# Reading an antibody interface, one side chain at a time

The target is a DUF3572 family protein from Pseudomonadota, possibly a single domain of it: MALLALSWLLGDGERAERLLSLTGMTVDDLRAGASSPRILAEFIRYLEGHEADLIAAADAIGASPAALVNARIQLERQT

The starting binder is an antibody Fv: VH: EVKLLESGPGLVAPSESLSITCTISGFSLSKTDISWIRQPPGKGLEWLGVIKKNGKTYFNSLFKSRLSITRDNSKSQVFLEMDSLQTDDTAMYYCAKVSFNKFLDYWGQGTSVTVSS VL: EIVMTQSPKFMSTSIGDRVNITCKATQNVLFQVTWYQQKPGQSPQALIFLAFLRATGVPARFTGSGSGTDFTLTINNVKSEDLADYFCLQNRKDVYTFGSGTKLEIK

Co-folded model of the target and the binder:
Amino acid sequence: MALLALSWLLGDGERAERLLSLTGMTVDDLRAGASSPRILAEFIRYLEGHEADLIAAADAIGASPAALVNARIQLERQT
Amino acid sequence: EVKLLESGPGLVAPSESLSITCTISGFSLSKTDISWIRQPPGKGLEWLGVIKKNGKTYFNSLFKSRLSITRDNSKSQVFLEMDSLQTDDTAMYYCAKVSFNKFLDYWGQGTSVTVSS
Amino acid sequence: EIVMTQSPKFMSTSIGDRVNITCKATQNVLFQVTWYQQKPGQSPQALIFLAFLRATGVPARFTGSGSGTDFTLTINNVKSEDLADYFCLQNRKDVYTFGSGTKLEIK
């Protein structure tokens, strides 16, 4: 679920550029982050701060916004 | 099951127009962008254009003056029209689904179009 | 318009080898590059999207790397079923562009 939400966020060039600009992350950080529960949780927290994007991401991957928030909680327990 | 199926005329005379129908199933066309791609025999892939879920279209600049892409969501169909065909327009024509990640994830089997006298 | 320059055009390799196929974009496309495999007589199928993510069902021996303008598809431990044409695609914005393709032959 979290990886699908990240791929939605990165799939659009404007969303991806904005994310990189606001977070200061590099593409190498994104590559490493795809396997990191901590980084995946941070991407979901980013979406939670942008409610329209949270709703759109959930819809695109066939989930609810609440399911994404729960996925973030579970990921944070792993770190 | 996601499927796309192209249906076209097979043979077109030079200077005439081409119409190809893409019929989709297993996903909601109203929520989905559809791209068209062609492949001349023995050659590479050429991206032709896209119709977005909101109906807006974008085209490869090489073909823009000759292409039209339209959709009918109620029939689950997308249509490619190309004018003024020449023999070098002979190709396999594909429609493809644009994923939410913006890549072409499902392709039809293609329909062969030959432009010949 | 963004041009994708793909190389090599042609590669002959042996089973078990490691193969690299490259694409170079004329403009920064971030990581919006997808790699496709087209086996003889078939439609293209996605291997790698977003430069480095494997599509569903794609073996781990296929990997993607690069960002910005320079991208590489790597095939480790080449197998006979890898006989195919390979294409990169940039999908940064609304107009997409394919690379010219690479034909991979197995000795």
């Amino acid at each position: 679920m979290a990886l699908l939400a990240l791929s939605w966020l990165l799939g659009d060039g404007e969303r991806a550029e904005r994310l990189l600009s606001l977070t200061g992350m590099t593409v190498d950080d994104l590559r490493a982050g795809a396997s990191s529960p901590r980084i995946l949780a941070e991407f979901i927290r980013y979406l939670e701060g942008h409610e329209a994007d949270l709703i759109a991401a959930a819809d695109a991957i066939g989930a609810s916004p609440a399911a994404l928030v729960n996925a973030r909680i579970q990921l944070e327990r792993q770190t | 099951e996601v499927k796309l199926l192209e249906s076209g005329p097979g043979l077109v005379a030079p200077s005439e127009s081409l119409s190809i129908t893409c019929t989709i199933s297993g996903f909601s066309l109203s929520k989905t962008d559809i791209s068209w791609i062609r492949q001349p025999p023995g050659k590479g892939l050429e991206w032709l254009g896209v119709i977005k879920k909101n109906g807006k279209t974008y085209f490869n600049s090489l073909f823009k003056s000759r292409l039209s892409i339209t959709r009918d969501n109620s029939k689950s169909q997308v249509f490619l029209e190309m004018d003024s065909l020449q023999t070098d327009d002979t190709a396999m024509y594909y429609c493809a689904k644009v994923s939410f990640n913006k890549f072409l994830d499902y392709w039809g089997q293609g329909t062969s179009v030959t432009v010949s006298s | 318009e963004i041009v994708m320059t793909q190389s090599p055009k042609f590669m002959s390799t042996s089973i078990g080898d490691r193969v690299n196929i490259t694409c170079k974009a004329t403009q920064n496309v971030l990581f919006q590059v997808t790699w496709y495999q087209q086996k003889p007589g078939q439609s293209p199928q996605a291997l790698i999207f977003l430069a480095f993510l494997r599509a569903t069902g794609v073996p781990a021996r296929f990997t993607g790397s690069g960002s910005g303008t320079d991208f590489t598809l790597t095939i480790n431990n080449v197998k006979s079923e890898d006989l195919a044409d390979y294409f990169c695609l940039q999908n940064r914005k609304d107009v997409y562009t394919f690379g010219s393709g690479t034909k991979l032959e197995i000795k």

The site is largely helical. The heavy-chain CDR-H3 loop meets target Ser7, Trp8, Gly11, Asp12, Ala60 and Ile61, while the light chain covers a mostly hydrophobic patch around target Leu10 and Val27, flanked by Glu17 and Arg31. Numbering runs sequentially along each chain.

All structures and binding outcomes here are predictions, with no measurements behind them. Each variant is built on and compared with the reference, the best design so far.

## 1. Light-chain L50Y

Leu50, in CDR-L2, rests against target Ser7 and Leu10. The predicted outcome for L50Y, compared with the reference, is a large loss. No reliable complex emerges, perhaps because the ring is too bulky this close to the helix.

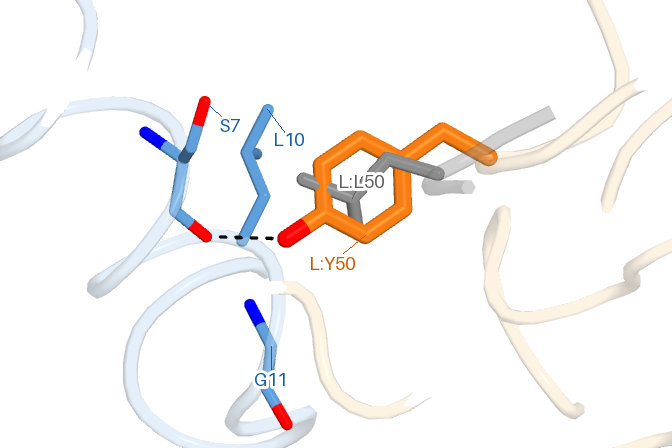
Light-chain L50Y by target Ser7, Leu10 and Gly11, with the old side chain gray, the new one orange and the target's residues blue. Each close-up shows one of several predicted models, with close polar atoms joined by dashes; the text goes by what most predictions agree on, which may be fewer bonds.

## 2. Light-chain F52L

Phe52, also in CDR-L2, lies against target Arg31. Given F52L, the binder is predicted to bind far worse. Its placement becomes uncertain. Leucine is still hydrophobic, so the ring's broad, flat face may be what matters.

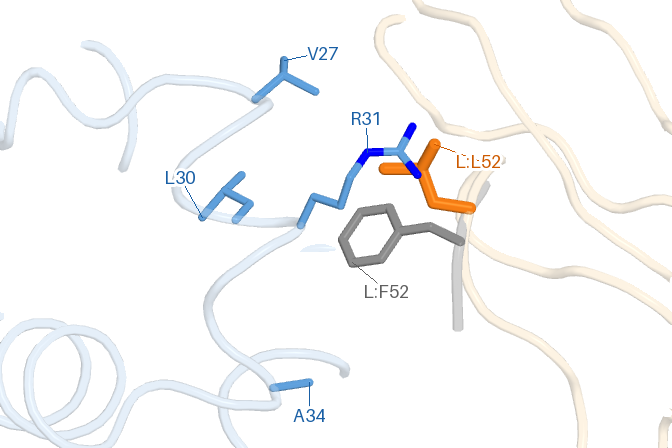
Light-chain F52L by target Val27, Leu30, Arg31 and Ala34.

## 3. Heavy-chain N101Q

Asn101, in CDR-H3, touches target Ser7 and hydrogen-bonds to it. Were the binder to take on N101Q, the predicted result would be a large improvement. Glutamine makes the same contacts, so these alone don't explain the gain, though its extra methylene may let the amide reach the serine more comfortably. This variant becomes the reference.

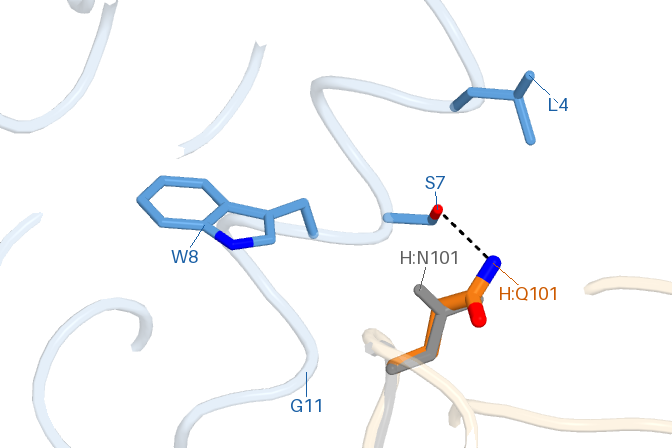
Heavy-chain N101Q by target Leu4, Ser7, Trp8 and Gly11.

## 4. Light-chain L50V

Leu50 contacts target Ser7 and Leu10. The computed outcome for L50V is a gain. Valine keeps only Leu10, but contacts appear elsewhere, including light-chain Leu30 with target Ala16 and light-chain Gln32 with target Gly13. A smaller side chain may let the surrounding loops settle closer, consistent with tyrosine's poor showing. Val50 is carried forward.

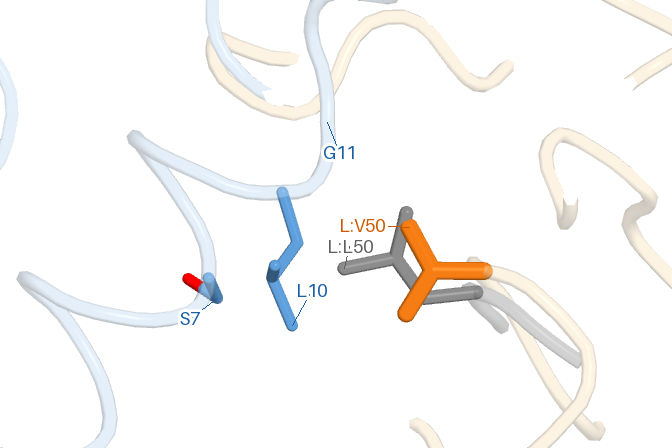
Light-chain L50V by target Ser7, Leu10 and Gly11.

## 5. Heavy-chain F100M and light-chain F31V

Heavy-chain Phe100 sits on target Trp8, Ala60 and Ile61. Light-chain Phe31, in CDR-L1, touches target Leu10, Ala16, Val27 and Leu30. With F100M and F31V, the binder is predicted to bind better.

Met100 keeps Trp8 and Ala60, and Val31 keeps only Val27. Meanwhile, light-chain Phe52 reaches target Leu10, light-chain Leu53 meets target Ser7, and heavy-chain Lys102 leaves target Gly11 and forms a salt bridge with Asp12. Removing bulk may allow a better overall fit, though neither substitution can be credited alone. Both are kept.

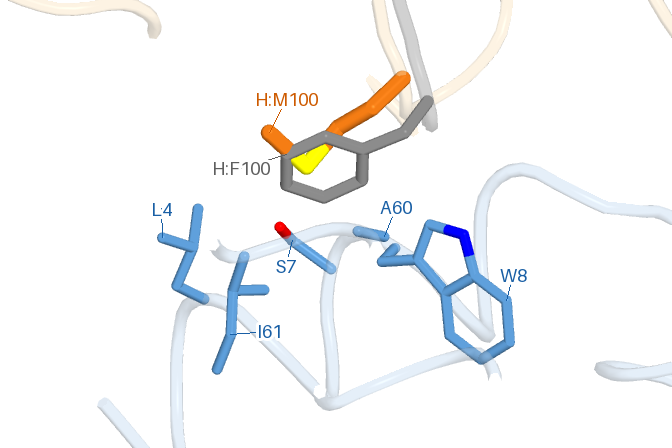
Heavy-chain F100M by target Leu4, Ser7, Trp8, Ala60 and Ile61.

## 6. Light-chain F49H and V50P

Framework residue Phe49 touches target Ser7, and Val50 touches target Leu10. Were the binder to adopt F49H and V50P, a large loss of binding would be expected. The pair yields no dependable binding pose. Proline could distort CDR-L2, or the more polar histidine could pack poorly.

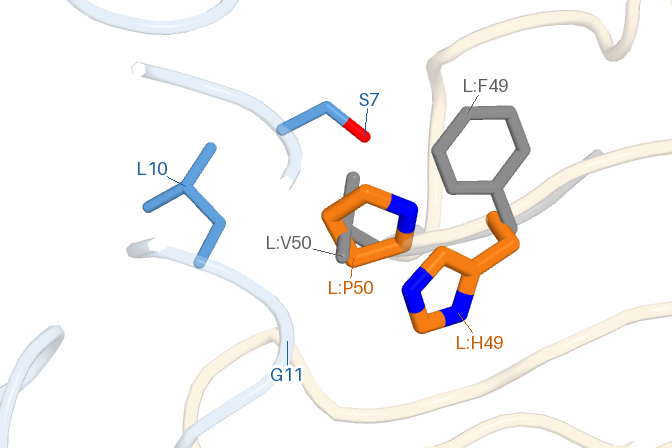
Light-chain V50P and F49H by target Ser7, Leu10 and Gly11.

## 7. Heavy-chain M100I and light-chain N28G

Heavy-chain Met100 lies on target Trp8 and Ala60, while light-chain Asn28, in CDR-L1, makes no lasting target contact. The predicted outcome for M100I with N28G is a gain. Ile100 has the same partners and Gly28 has none, so the contacts leave this unexplained. A less flexible side chain at 100 or a freer backbone at 28 could contribute. Both enter the reference.

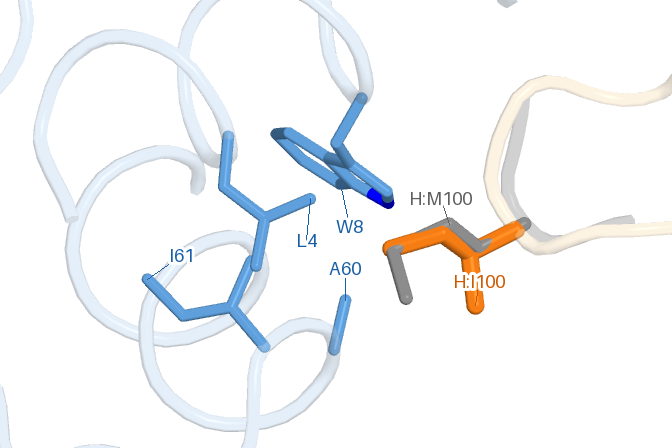
Heavy-chain M100I by target Leu4, Trp8, Ala60 and Ile61.

## 8. Heavy-chain I100G

Ile100 covers target Trp8 and Ala60. Given I100G, the binder is expected to bind far worse. Glycine only grazes target Trp8 and Arg15, and heavy-chain Lys102 loses its salt bridge to target Asp12 while picking up Gly11. The position seems to need a hydrophobic side chain, which phenylalanine, methionine and isoleucine all supply.

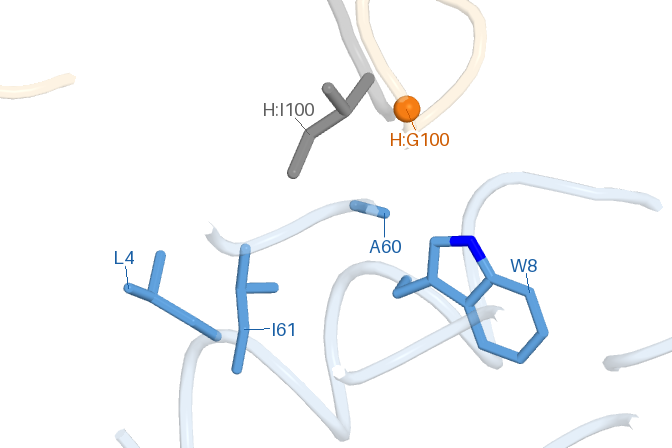
Heavy-chain I100G by target Leu4, Trp8, Ala60 and Ile61.

## 9. Light-chain L30F and F52N

Light-chain Leu30, in CDR-L1, touches target Ala16, Glu17 and Leu20. Phe52 by now spans target Leu10, Val27, Leu30 and Arg31. Were the binder to take on L30F and F52N, the modelled result would be a large loss. There is no trustworthy pose to inspect. Losing the ring at 52 could be enough, as F52L suggests, so the effect of Phe30 remains unknown.

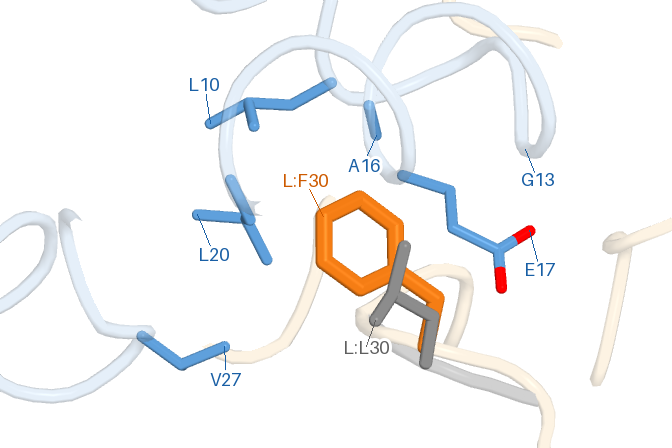
Light-chain L30F, laid onto the reference's pose, by target Leu10, Gly13, Ala16, Glu17, Leu20 and Val27.

## 10. Light-chain R92K

Arg92, in CDR-L3, forms a salt bridge with target Glu17, touches Gly13 and hydrogen-bonds to that glycine's backbone. The computed outcome for R92K is a wash. Lysine retains only the salt bridge, suggesting that the Gly13 contacts add little. The reference keeps Arg92.

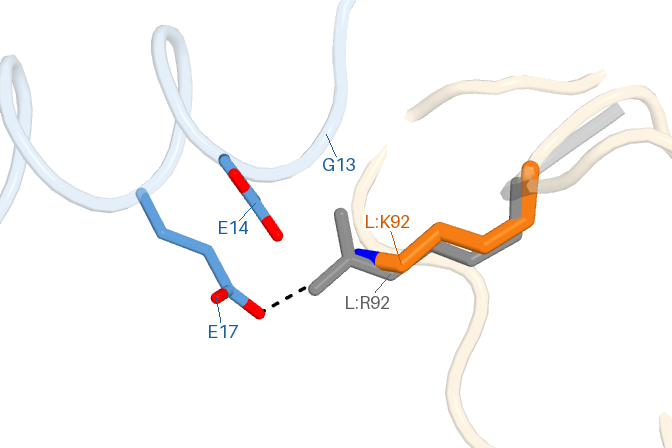
Light-chain R92K by target Gly13, Glu14 and Glu17.

## 11. Light-chain F52Y

Phe52 nestles among target Leu10, Val27, Leu30 and Arg31. With F52Y, the binder is predicted to bind worse. Tyrosine still touches target Leu30 and Arg31 and hydrogen-bonds to their backbone, but loses Leu10 and Val27. Heavy-chain Lys102 also ends up near the like charge of target Arg15. Satisfying the hydroxyl may draw the ring away from more valuable hydrophobic packing.

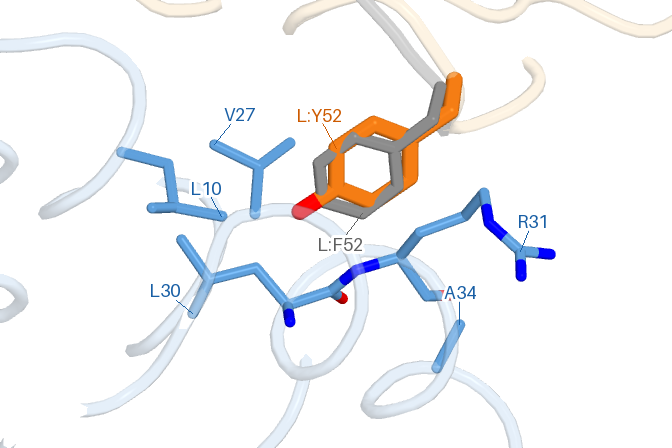
Light-chain F52Y by target Leu10, Val27, Leu30, Arg31 and Ala34.

## 12. Light-chain F49Y

Phe49 leans on target Ser7. Were the binder to adopt F49Y, essentially no change in binding would be expected. Tyrosine just brushes the serine, so this contact is probably peripheral. Phe49 stays.

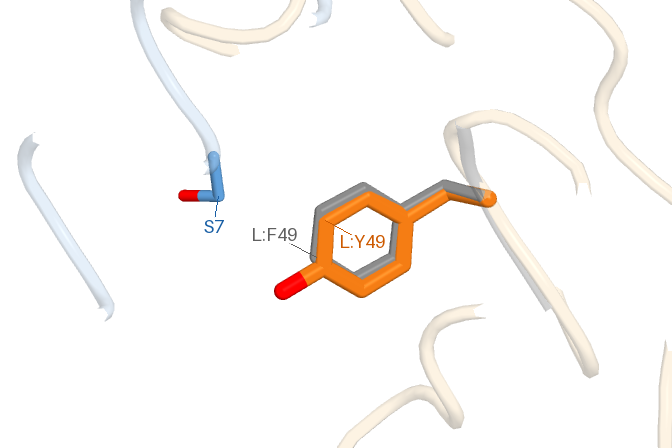
Light-chain F49Y by target Ser7.

## 13. Heavy-chain K102Y and light-chain R92Q

Heavy-chain Lys102 touches and forms a salt bridge with target Asp12, while light-chain Arg92 engages target Gly13 and Glu17. The predicted outcome for K102Y with R92Q is about even. Tyr102 lies against target Gly11 and Asp12, and Gln92 makes no persistent contact. Either the salt bridges are worth little, as is common near solvent, or tyrosine's packing offsets their loss. Neither substitution is kept.

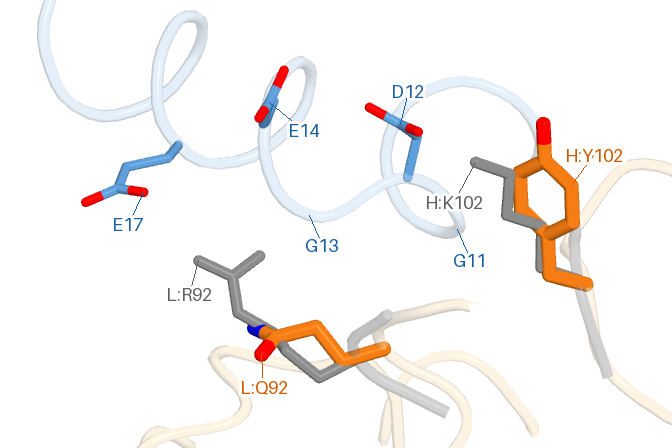
Heavy-chain K102Y and light-chain R92Q by target Gly11, Asp12, Gly13, Glu14 and Glu17.

## 14. Light-chain F52Q

Phe52 contacts target Leu10, Val27, Leu30 and Arg31. Given F52Q, the binder is expected to bind far worse. It finds no convincing position on the target. A flexible, polar amide is presumably a poor substitute for a ring on this hydrophobic patch.

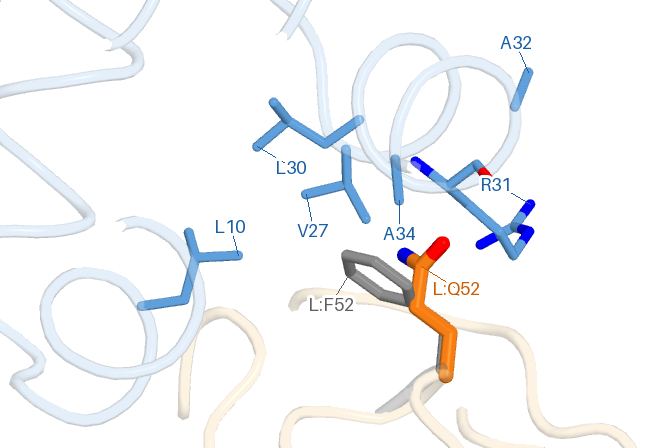
Light-chain F52Q, laid onto the reference's pose, by target Leu10, Val27, Leu30, Arg31, Ala32 and Ala34.

## 15. Light-chain F49Y and F52A

Phe49 meets target Ser7, and Phe52 covers the patch from target Leu10 to Arg31. Were the binder to take on F49Y and F52A, the predicted result would be a large loss. Tyr49 still touches Ser7 and heavy-chain Ile100 gains target Leu4, but Ala52 reaches only Arg31. Since F49Y alone was neutral, the missing ring at 52 is the probable cause.

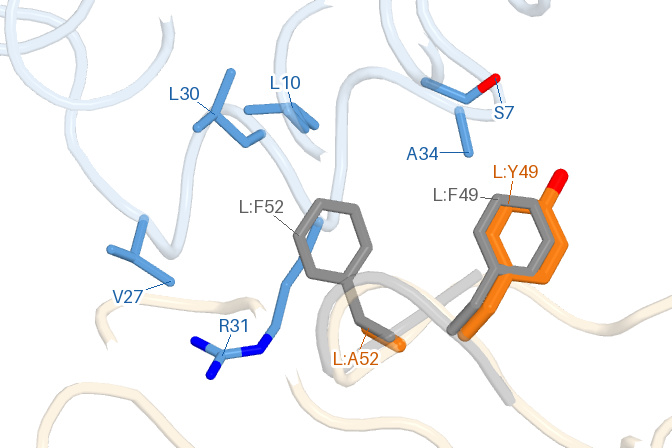
Light-chain F52A and F49Y by target Ser7, Leu10, Val27, Leu30, Arg31 and Ala34.

## 16. Heavy-chain K102Q and light-chain L30H

Heavy-chain Lys102 pairs with target Asp12, and light-chain Leu30 rests on target Ala16, Glu17 and Leu20. The computed outcome for K102Q with L30H is a large loss.

Gln102 merely skims target Gly11. His30 touches target Gly13 and hydrogen-bonds to Glu17, but gives up Ala16 and Leu20. Light-chain Val31 and Ser67 also lose target Val27. New contacts elsewhere, including a backbone hydrogen bond from light-chain Gly64 to target Arg31, apparently cannot replace this packing. Either substitution could be responsible.

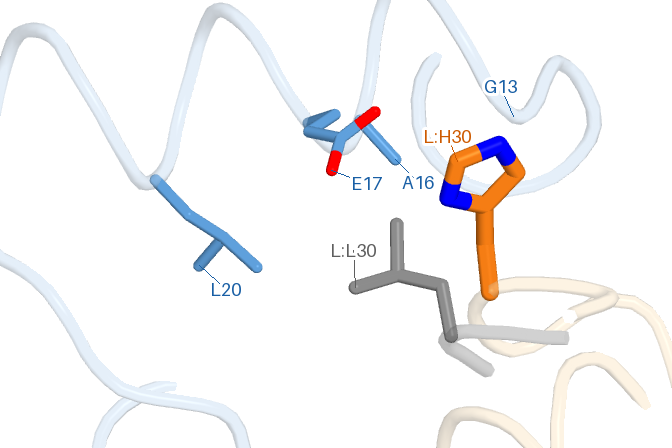
Light-chain L30H by target Gly13, Ala16, Glu17 and Leu20.

## 17. Light-chain Q32H

Gln32, in CDR-L1, hydrogen-bonds to the backbone of target Leu10 and lies along Gly11 and Gly13. With Q32H, the binder is predicted to bind far worse. Histidine preserves the hydrogen bond and the Gly11 contact but loses Gly13, and light-chain Phe52 loses target Leu10. The rigid ring may fit this stretch of backbone poorly and disturb nearby packing.

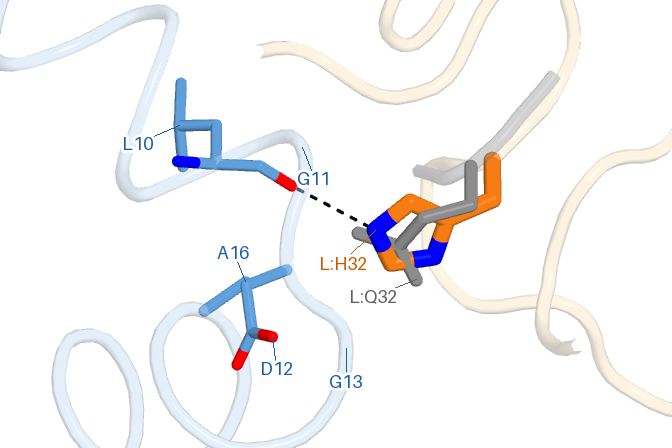
Light-chain Q32H by target Leu10, Gly11, Asp12, Gly13 and Ala16.

## What this target wants

The best design is variant 7, with heavy-chain F100I and N101Q and light-chain N28G, F31V and L50V relative to the start. Its interface is modelled confidently, and it is predicted to bind far better than the starting antibody.

Its sequence is: VH: EVKLLESGPGLVAPSESLSITCTISGFSLSKTDISWIRQPPGKGLEWLGVIKKNGKTYFNSLFKSRLSITRDNSKSQVFLEMDSLQTDDTAMYYCAKVSIQKFLDYWGQGTSVTVSS VL: EIVMTQSPKFMSTSIGDRVNITCKATQGVLVQVTWYQQKPGQSPQALIFVAFLRATGVPARFTGSGSGTDFTLTINNVKSEDLADYFCLQNRKDVYTFGSGTKLEIK

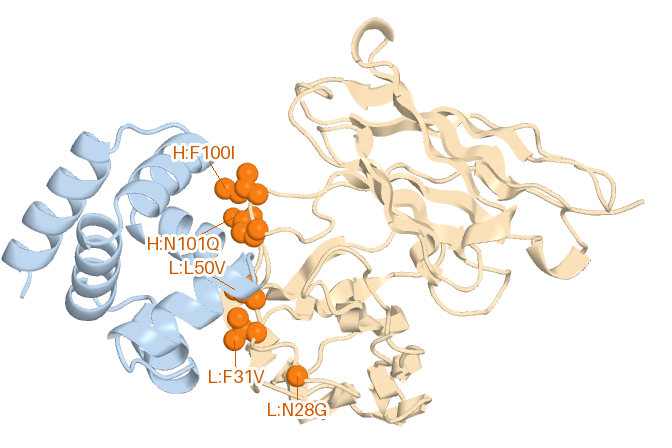
The final complex, with the target pale blue, the binder pale orange and side chains that differ from the start as orange spheres.

On the light chain, the predictions favor phenylalanine at 52, against target Leu10, Val27, Leu30 and Arg31, and a slender glutamine at 32, bonding to the target backbone. They prefer compact valine at 50. Valine at 31 and leucine at 30 also suit the hydrophobic surface, though these positions were only varied alongside others.

On the heavy chain, they favor a hydrophobic residue such as isoleucine at 100, over target Trp8 and Ala60, and glutamine at 101 for target Ser7. The salt bridges from heavy-chain 102 and light-chain 92 look more negotiable, and light-chain 49 accepts phenylalanine or tyrosine.

The predictions argue against replacing light-chain Phe52, putting bulky tyrosine at light-chain 50 or histidine at light-chain 32, and stripping the side chain from heavy-chain 100. On this target, a new hydrogen bond is not expected to pay for lost hydrophobic packing.